Swaps on an 88-residue minibinder against a bacterial MmcQ/YjbR family protein

The target is a predicted DNA-binding protein of the MmcQ/YjbR family, from Bacteria (the sequence may be one domain of it).

Target sequence: MTRDSGSSRSDPSGDPNTEQPSADDPLVRLRALCTALPEVTERPSHGEPTWFVRDRKVFVMYADHHHDDRLGFWAAAPEGVQQLLVEAEPGGFYRPPYVGHRGWLGVYLDVDVDWDRVAEIVTDAYRQIAPKRLVAELDRRESESRQDREVGTQ

Starting binder: SIAELEEIIWDLEFIIYDLIWLLERTKDPEARRRLRRLLKAAIDRYAYYQKEYFRYVRENGDDEDDEDIEREYRQFQRDLREYERYLQ

Co-folded model of the target and the binder:
């Protein structure tokens, strides 16, 4: 558990020392996205919160000031996506250390974050890492949810 | 366990990365020779545990099919060749 400074009094306008449970906390939001996926577990790796498929393979790793002054995460990514996004949007994406040579994507979270887009990135990372059985389960869940909305009732 | 093999391999990739990073920034010939010896040891362990992983997965690859396993194996071979270039 990383401790924030306790020097300021709480202020709901985003003082990091408030200790409030908050949907605005990037770690809380990222954890929710990761743990919503089938058979995902969380445990630390190299001092960072890390999410595993089947308690085996890493697909997302948090990066809180990990070798830089930034906040973000590293995620497995489809072929070519790292290069495309880093070239097009270097303010939001980067090539991470350790895993960047494998095409993983670094995503900054200390900027104005589009969390719908982060959800897509996390889901795509899952698809890159998870065995085909679990990807099919995820796709089935998404297809059934779309079907239910289109029909209106079950 | 297979999860332990995967964790060991994951950690070895971090070690190999750090050693290559240091080697790229080290000029002193003696220090470079020491880094290459450490790097070779790390790469040898990486190859050993990757081969143990693939033996296990081929024998009992519970959720993985042959195509996924073959793709992983080719990626391992590419990474190993790349790491070994730094020993030259």
């Amino acid at each position: 558990m990383t401790r924030d400074s306790g020097s300021s009094r709480s202020d709901p306008s985003g003082d990091p020392n408030t200790e409030q449970p908050s949907a605005d906390d990037p770690l809380v939001r990222l954890r929710a996205l990761c743990t919503a996926l089938p058979e995902v577990t969380e445990r630390p790796s190299h001092g960072e919160p890390t999410w595993f498929v089947r308690d085996r393979k890493v697909f997302v790793m948090y990066a809180d000031h990990h070798h830089d002054d930034r906040l973000g995460f590293w995620a497995a990514a489809p072929e070519g996506v790292q290069q495309l996004l880093v070239e097009a949007e270097p303010g939001g994406f980067y090539r991470p250390p350790y895993v960047g040579h494998r095409g993983w994507l670094g995503v900054y979270l200390d900027v104005d974050v589009d969390w719908d887009r982060v959800a897509e990135i996390v889901t795509d990372a899952y698809r890159q890492i998870a065995p085909k059985r679990l990807v099919a389960e995820l796709d089935r869940r998404e297809s059934e949810s779309r079907q239910d909305r289109e029909v209106g009732t079950q | 366990s297979i999860a332990e093999l995967e964790e060991i391999i994951w950690d070895l990739e971090f070690i190999i990365y750090d050693l290559i990073w240091l080697l790229e920034r080290t000029k002193d010939p003696e220090a470079r020779r020491r880094l290459r010896r450490l790097l070779k040891a790390a790469i040898d362990r990486y190859a050993y545990y990757q081969k143990e992983y693939f033996r296990y997965v081929r024998e009992n690859g519970d959720d993985e099919d042959d195509e996924d396993i073959e793709r992983e194996y080719r990626q391992f071979q590419r990474d190993l060749r790349e790491y070994e270039r730094y020993l030259q």

Every structure and every statement about binding here comes from computed interface predictions; nothing was measured at the bench.

The first variant was F14P+D68H, made on the starting binder. It's binding to the target that is assessed for this variant, and it was predicted to bind far less strongly than the current lead, so the starting binder stayed. In that lead, F14 sat in the binder's first helix against the target's H46, M61, W74 and Y98, while D68 in the third helix made a salt bridge with the target's K132. With both swaps in, the model didn't settle on a pose it trusted, so there are no new contacts to compare. Proline tends to break helices, which may be part of the problem, but the two swaps can't be separated.

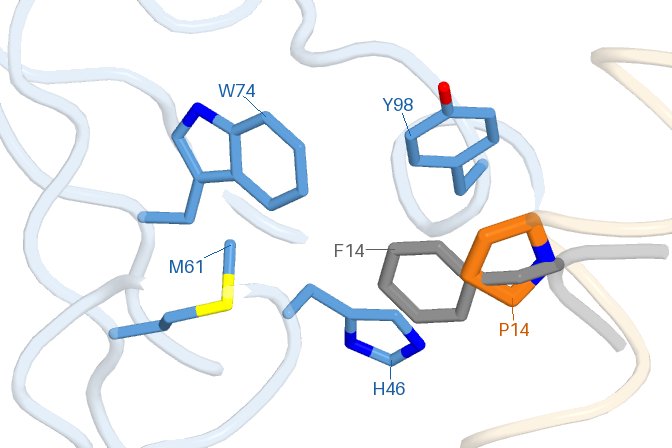
F14P close-up, with the old side chain in gray, the new one in orange and target residues H46, M61, W74 and Y98 in blue. Here and below, any dashes link polar atoms that lie close in one sampled model; some don't hold up in repeat predictions, and the text doesn't count them.

Next came E6T+E13R, both in the binder's first helix. Here's what the pair does to this binder: it lowers the predicted affinity, and the lead didn't change. E6 had paired with two basic target residues, R56 and K57. T6 kept only R56, packing on it and hydrogen-bonding to its backbone. E13 had a salt bridge with the target's R102, and R13 put a second positive charge beside it. Binder residues D63 and D65 also lost some packing. The likely reason is charge: this variant gave up negative side chains facing positive ones.

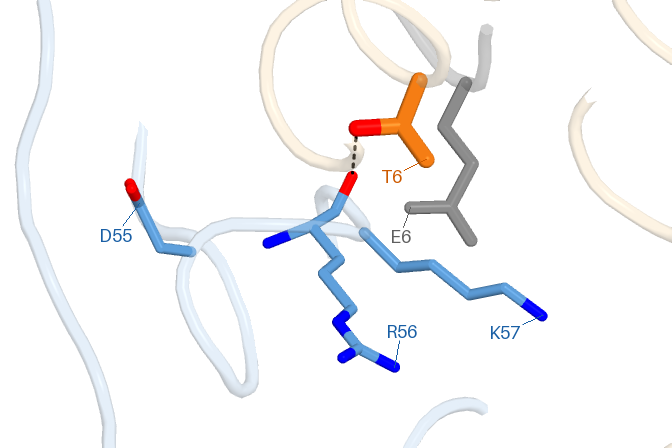
E6T close-up, showing target residues D55, R56 and K57.

Then F14H+D63N, again on the starting binder. Re: this pair, the model expected it to bind the target far more loosely, and it was dropped. H14 still touched the target's H46 and Y98 but no longer reached M61 or W74. D63, in the loop before the third helix, had formed salt bridges with the target's R54 and R133, and N63 was left with only a faint contact to R133. Histidine is smaller and more polar than phenylalanine, so it probably fills a greasy spot less well. The lost charge at 63 could matter just as much.

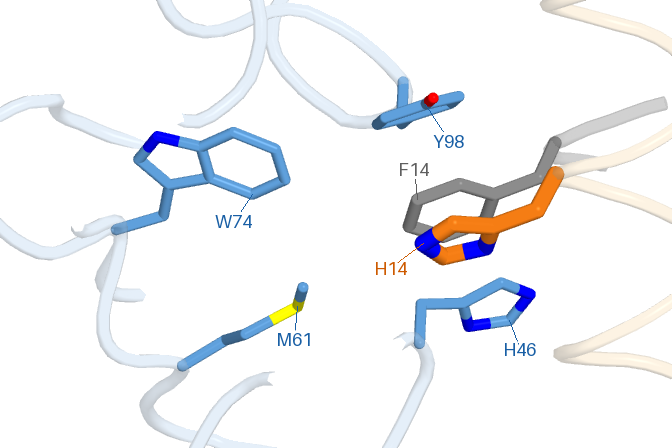
F14H close-up, showing target residues H46, M61, W74 and Y98.

The next variant was A3Q+E82Y, one swap near the start of the first helix and one late in the third. Judged on binding to the target, it was predicted to bind more strongly than the current lead, and it became the new lead. A3 had made only slight contact with the target's D55 and R56, whereas Q3 hydrogen-bonded to D55, including its backbone. E82 had no lasting contact, and Y82 packed on the target's H101. A plausible reading is that both positions went from idle to useful, though nothing here says which one mattered more.

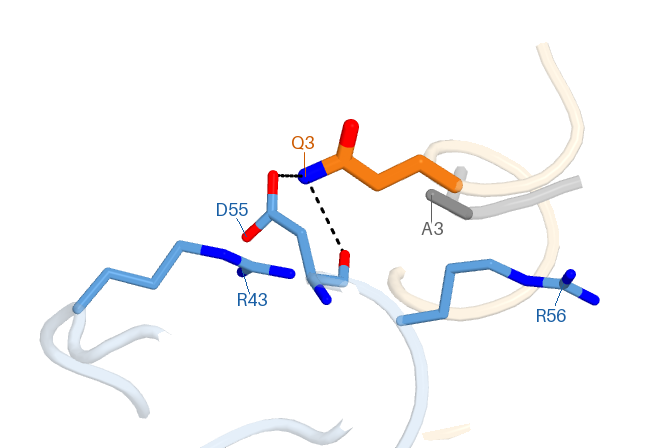
A3Q close-up, showing target residues R43, D55 and R56.

On that new lead, the next variant was E64R+E72H. Here's what it does to this binder: it leaves the predicted affinity about where it was, and it wasn't carried forward. E64, in the loop before the third helix, had no steady contact. R64 packed on the target's P131 and hydrogen-bonded to the backbone of I129. Over in the third helix, E72 lost its salt bridge with the target's K57, and H72 only grazed Q128 and I129. D68 also lost its contacts with P131 and the K132 backbone. The gains and losses may simply have cancelled out.

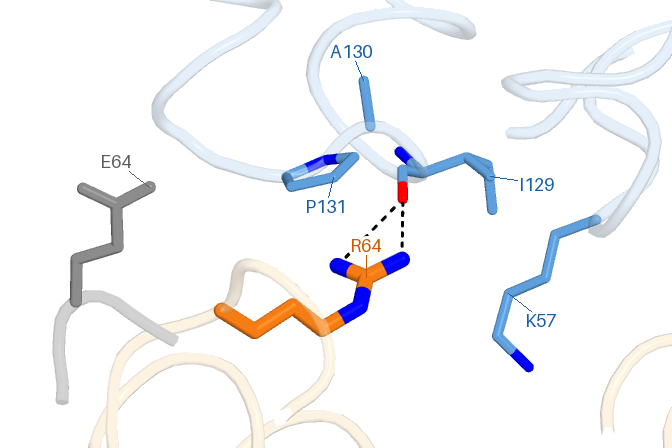
E64R close-up, with the old binder laid onto the new pose and target residues K57, I129, A130 and P131 shown.

D68F+Y83S changed two positions in the third helix. Re: this pair on the current lead, it was predicted to bind the target more loosely, so the lead stayed put. D68 had packed on the target's P131 and hydrogen-bonded to the backbone of K132. F68 moved over to I129 and A130 instead. Y83 had packed on the target's H101, and S83 touched nothing steadily. Serine is small and has no ring, so losing the H101 contact probably hurt, but the swap at 68 may share the blame.

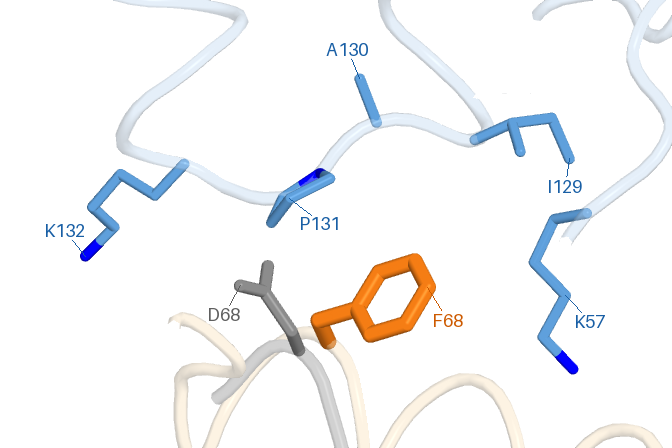
D68F close-up, showing target residues K57, I129, A130, P131 and K132.

E6M+D79P came next, one swap in the first helix and one in the third. Assessed for binding to the target, the variant was predicted to bind less strongly than the current lead and was set aside. M6 still packed on the target's R56 and K57, but without E6's charge it had no salt bridges. D79 had paired with R102 and hydrogen-bonded to H101; P79 kept only some packing on R102. E64 picked up salt bridges with R56 and K57, yet the prediction still fell. The loss of two acidic side chains facing basic residues is the simplest explanation.

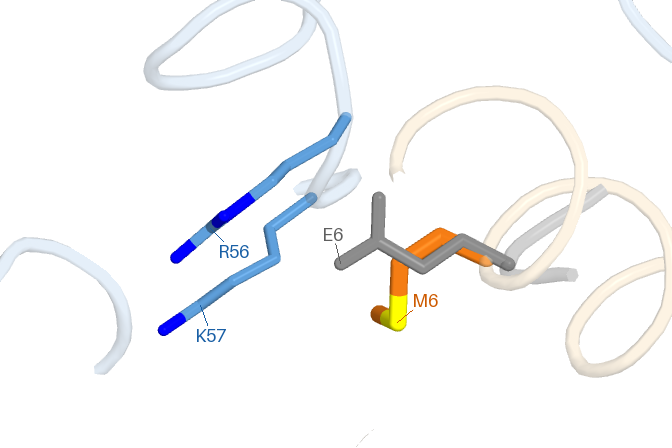
E6M close-up, showing target residues R56 and K57.

Then W21F+E64L. Here's what this pair does to the binder: it raises the predicted affinity, and the variant became the new lead. Position 21, in the first helix, had no steady target contact as either tryptophan or phenylalanine. Position 64 did change: E64 had been idle, and L64 packed on the target's P131. Leucine is nonpolar and suits a proline surface, so that contact is a reasonable candidate for the gain. Still, the swaps came together, and W21F could have helped in a way the contacts don't show.

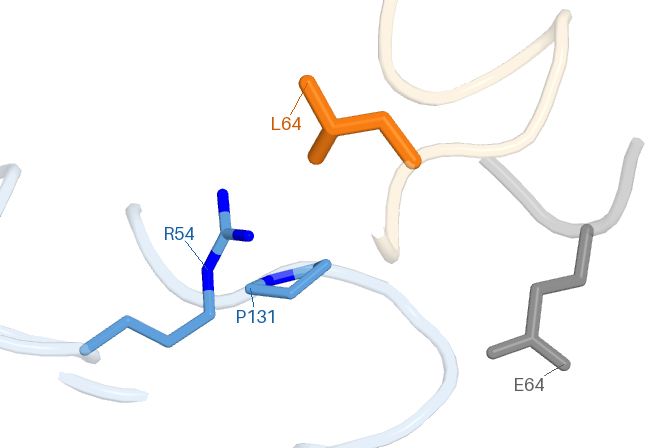
E64L close-up, with the old binder laid onto the new pose and target residues R54 and P131 shown.

With that as the lead, E7R+A42V was tried. Re: this pair, it was predicted to bind the target about as tightly as the current lead, and it wasn't kept. E7, in the first helix, had a salt bridge with the target's R43, and R7 placed a like charge near it instead. A42, in the second helix, had no steady contact before or after the swap. That looks as if it should cost something, and the contacts don't clearly say why it didn't. Q3 did gain packing on R56.

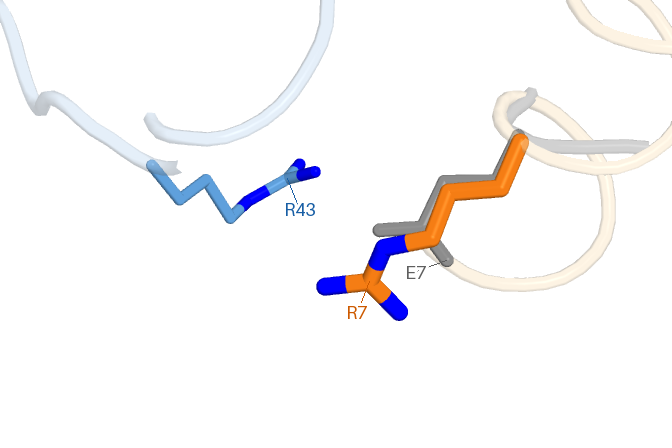
E7R close-up, showing target residue R43.

E7R came back with a different partner in E7R+Y17M. On binding to the target, this variant was predicted to be about as strong as the current lead, which stayed in place. R7 had no steady contact this time. Y17, also in the first helix, had packed on the target's P97 and Y98; M17 packed on Y98 and H101. Methionine is also sizeable and largely nonpolar, which may be why it could stand in for tyrosine here.

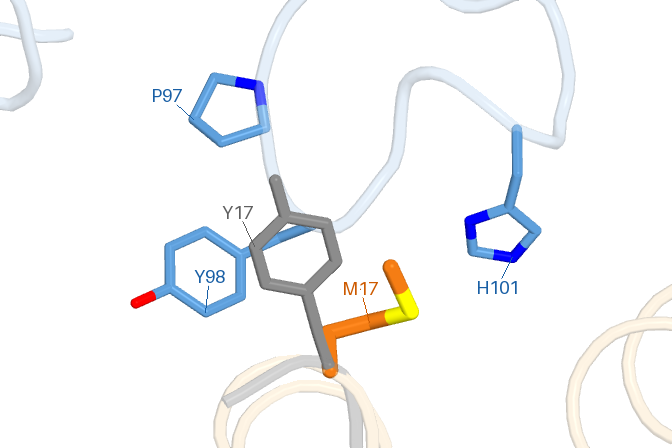
Y17M close-up, showing target residues P97, Y98 and H101.

Q3M+L64A revisited two positions that had changed earlier. Here's what it does to this binder: it lowers the predicted affinity, and the lead was unchanged. In the lead, Q3 made only slight contact with the target's R43 and D55, and M3 did the same. A64, however, lost L64's packing on P131, and D63 stopped packing on R133. Alanine is probably too small to cover the proline, which fits what happened when leucine arrived, though Q3M can't be fully cleared.

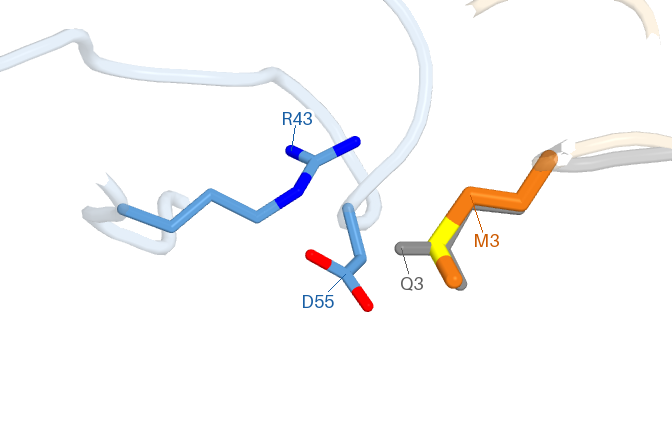
Q3M close-up, showing target residues R43 and D55.

E6A+E7R removed two neighbouring acids from the first helix. Re: this pair, the prediction had it binding the target about as tightly as the current lead, and it wasn't carried forward. A6 kept packing on the target's R56 but lost the salt bridges with R56 and K57, and R7 sat near R43 with a like charge. E72 lost its salt bridge with K57 too. Meanwhile Q3 packed on D55, and Y53 in the second helix packed on R56 and K57, which may have made up the difference.

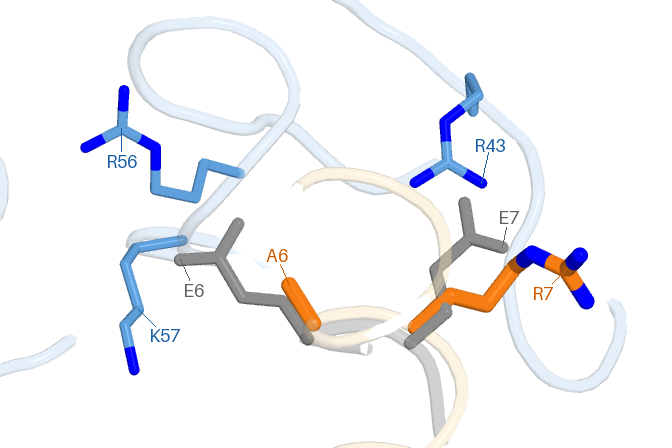
E6A and E7R close-up, showing target residues R43, R56 and K57.

E67D+Q77E made two small changes in the third helix. Tested for binding to the target, the variant was predicted to be about as strong as the current lead, so nothing changed hands. D67 kept E67's salt bridge with the target's K132 but not its packing. Position 77 had no steady contact either way. The likely reason is that the negative charge at 67 was preserved.

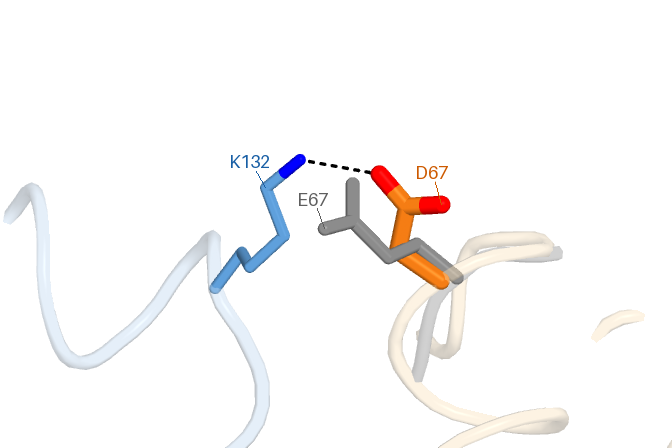
E67D close-up, showing target residue K132.

Next was E6K+F14A, both in the first helix. Here's what the pair does to this binder: it lowers the predicted affinity by a wide margin, and it was dropped. A14 barely met the target's H46 and lost M61, W74 and Y98. K6 still packed on R56, but its charge now matched that of R56 and K57. Nearby, I2 lost R56, and W10 lost its hydrogen bond to S45 and its packing on V99. Alanine probably leaves much of F14's space empty, with the charge reversal at 6 as a possible second cost.

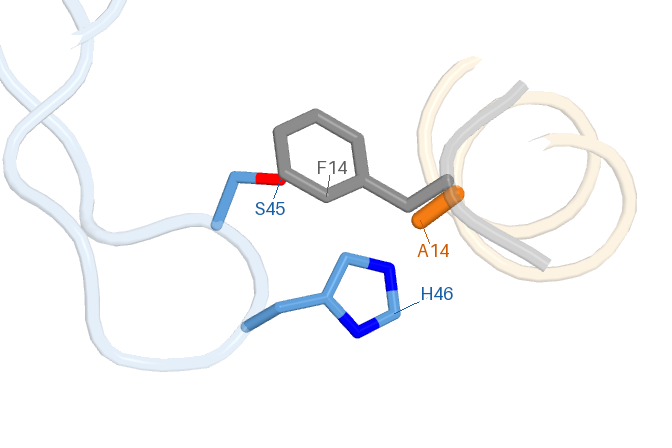
F14A close-up, with the old binder laid onto the new pose and target residues S45 and H46 shown.

The last variant was E13A+Y17L. Re: this pair on the current lead, it was predicted to bind the target about as tightly, and it wasn't adopted. A13 lost the salt bridge with the target's R102. L17 packed on Y98 and H101, much as M17 had, and Y83 gained a hydrogen bond to H101. Leucine's nonpolar bulk may be enough at 17.

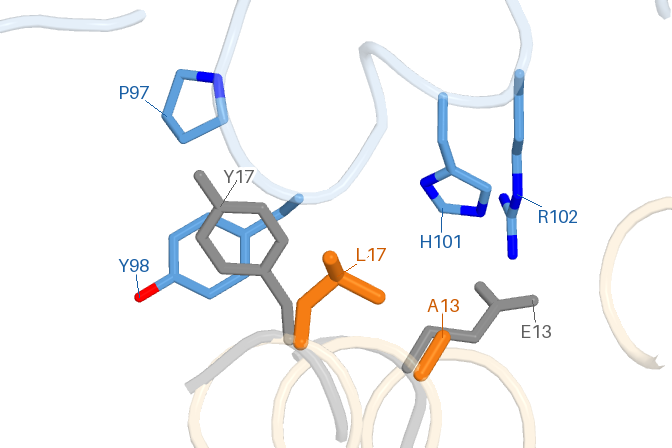
Y17L and E13A close-up, showing target residues P97, Y98, H101 and R102.

That leaves the W21F+E64L variant as the overall best. It carries A3Q, E82Y, W21F and E64L, and is predicted to bind far more strongly than the starting binder.

Final binder: SIQELEEIIWDLEFIIYDLIFLLERTKDPEARRRLRRLLKAAIDRYAYYQKEYFRYVRENGDDLDDEDIEREYRQFQRDLRYYERYLQ

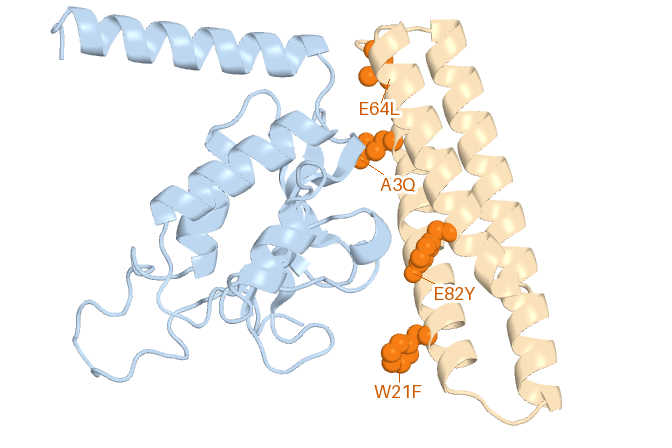
The whole final complex, with the target in pale blue, the binder in pale orange and the side chains that differ from the start as orange spheres.

So what does this target want from a binder? The predictions favor a large aromatic at 14, set against H46, M61, W74 and Y98. Proline, histidine and alanine there all came out far worse, although each had a partner swap. Position 17 is more forgiving: methionine and leucine both held level with tyrosine, so nonpolar bulk seems to be enough.

Around that patch the target is strongly basic, and acidic side chains suit it, but not equally everywhere. At 67, aspartate did as well as glutamate. Keeping acids at 63, 68 and 79 looks sensible, since every variant that lost one was predicted to be weaker, always with another swap alongside. Single salt bridges on the first helix look more expendable. E7R was neutral in three different pairings, E13A was neutral, and E6A was neutral even beside E7R. Threonine, methionine and lysine at 6 appeared only in weaker variants, so that position remains unsettled.

At 64, the predictions favor leucine against P131, with arginine about level with the original glutamate and alanine apparently too small. Near H101, tyrosines at 82 and 83 look worth keeping, though neither was tested alone. What to avoid, then, is shrinking or breaking position 14, leaving 64 too small to cover P131, and stripping acids from the third helix and the loop before it.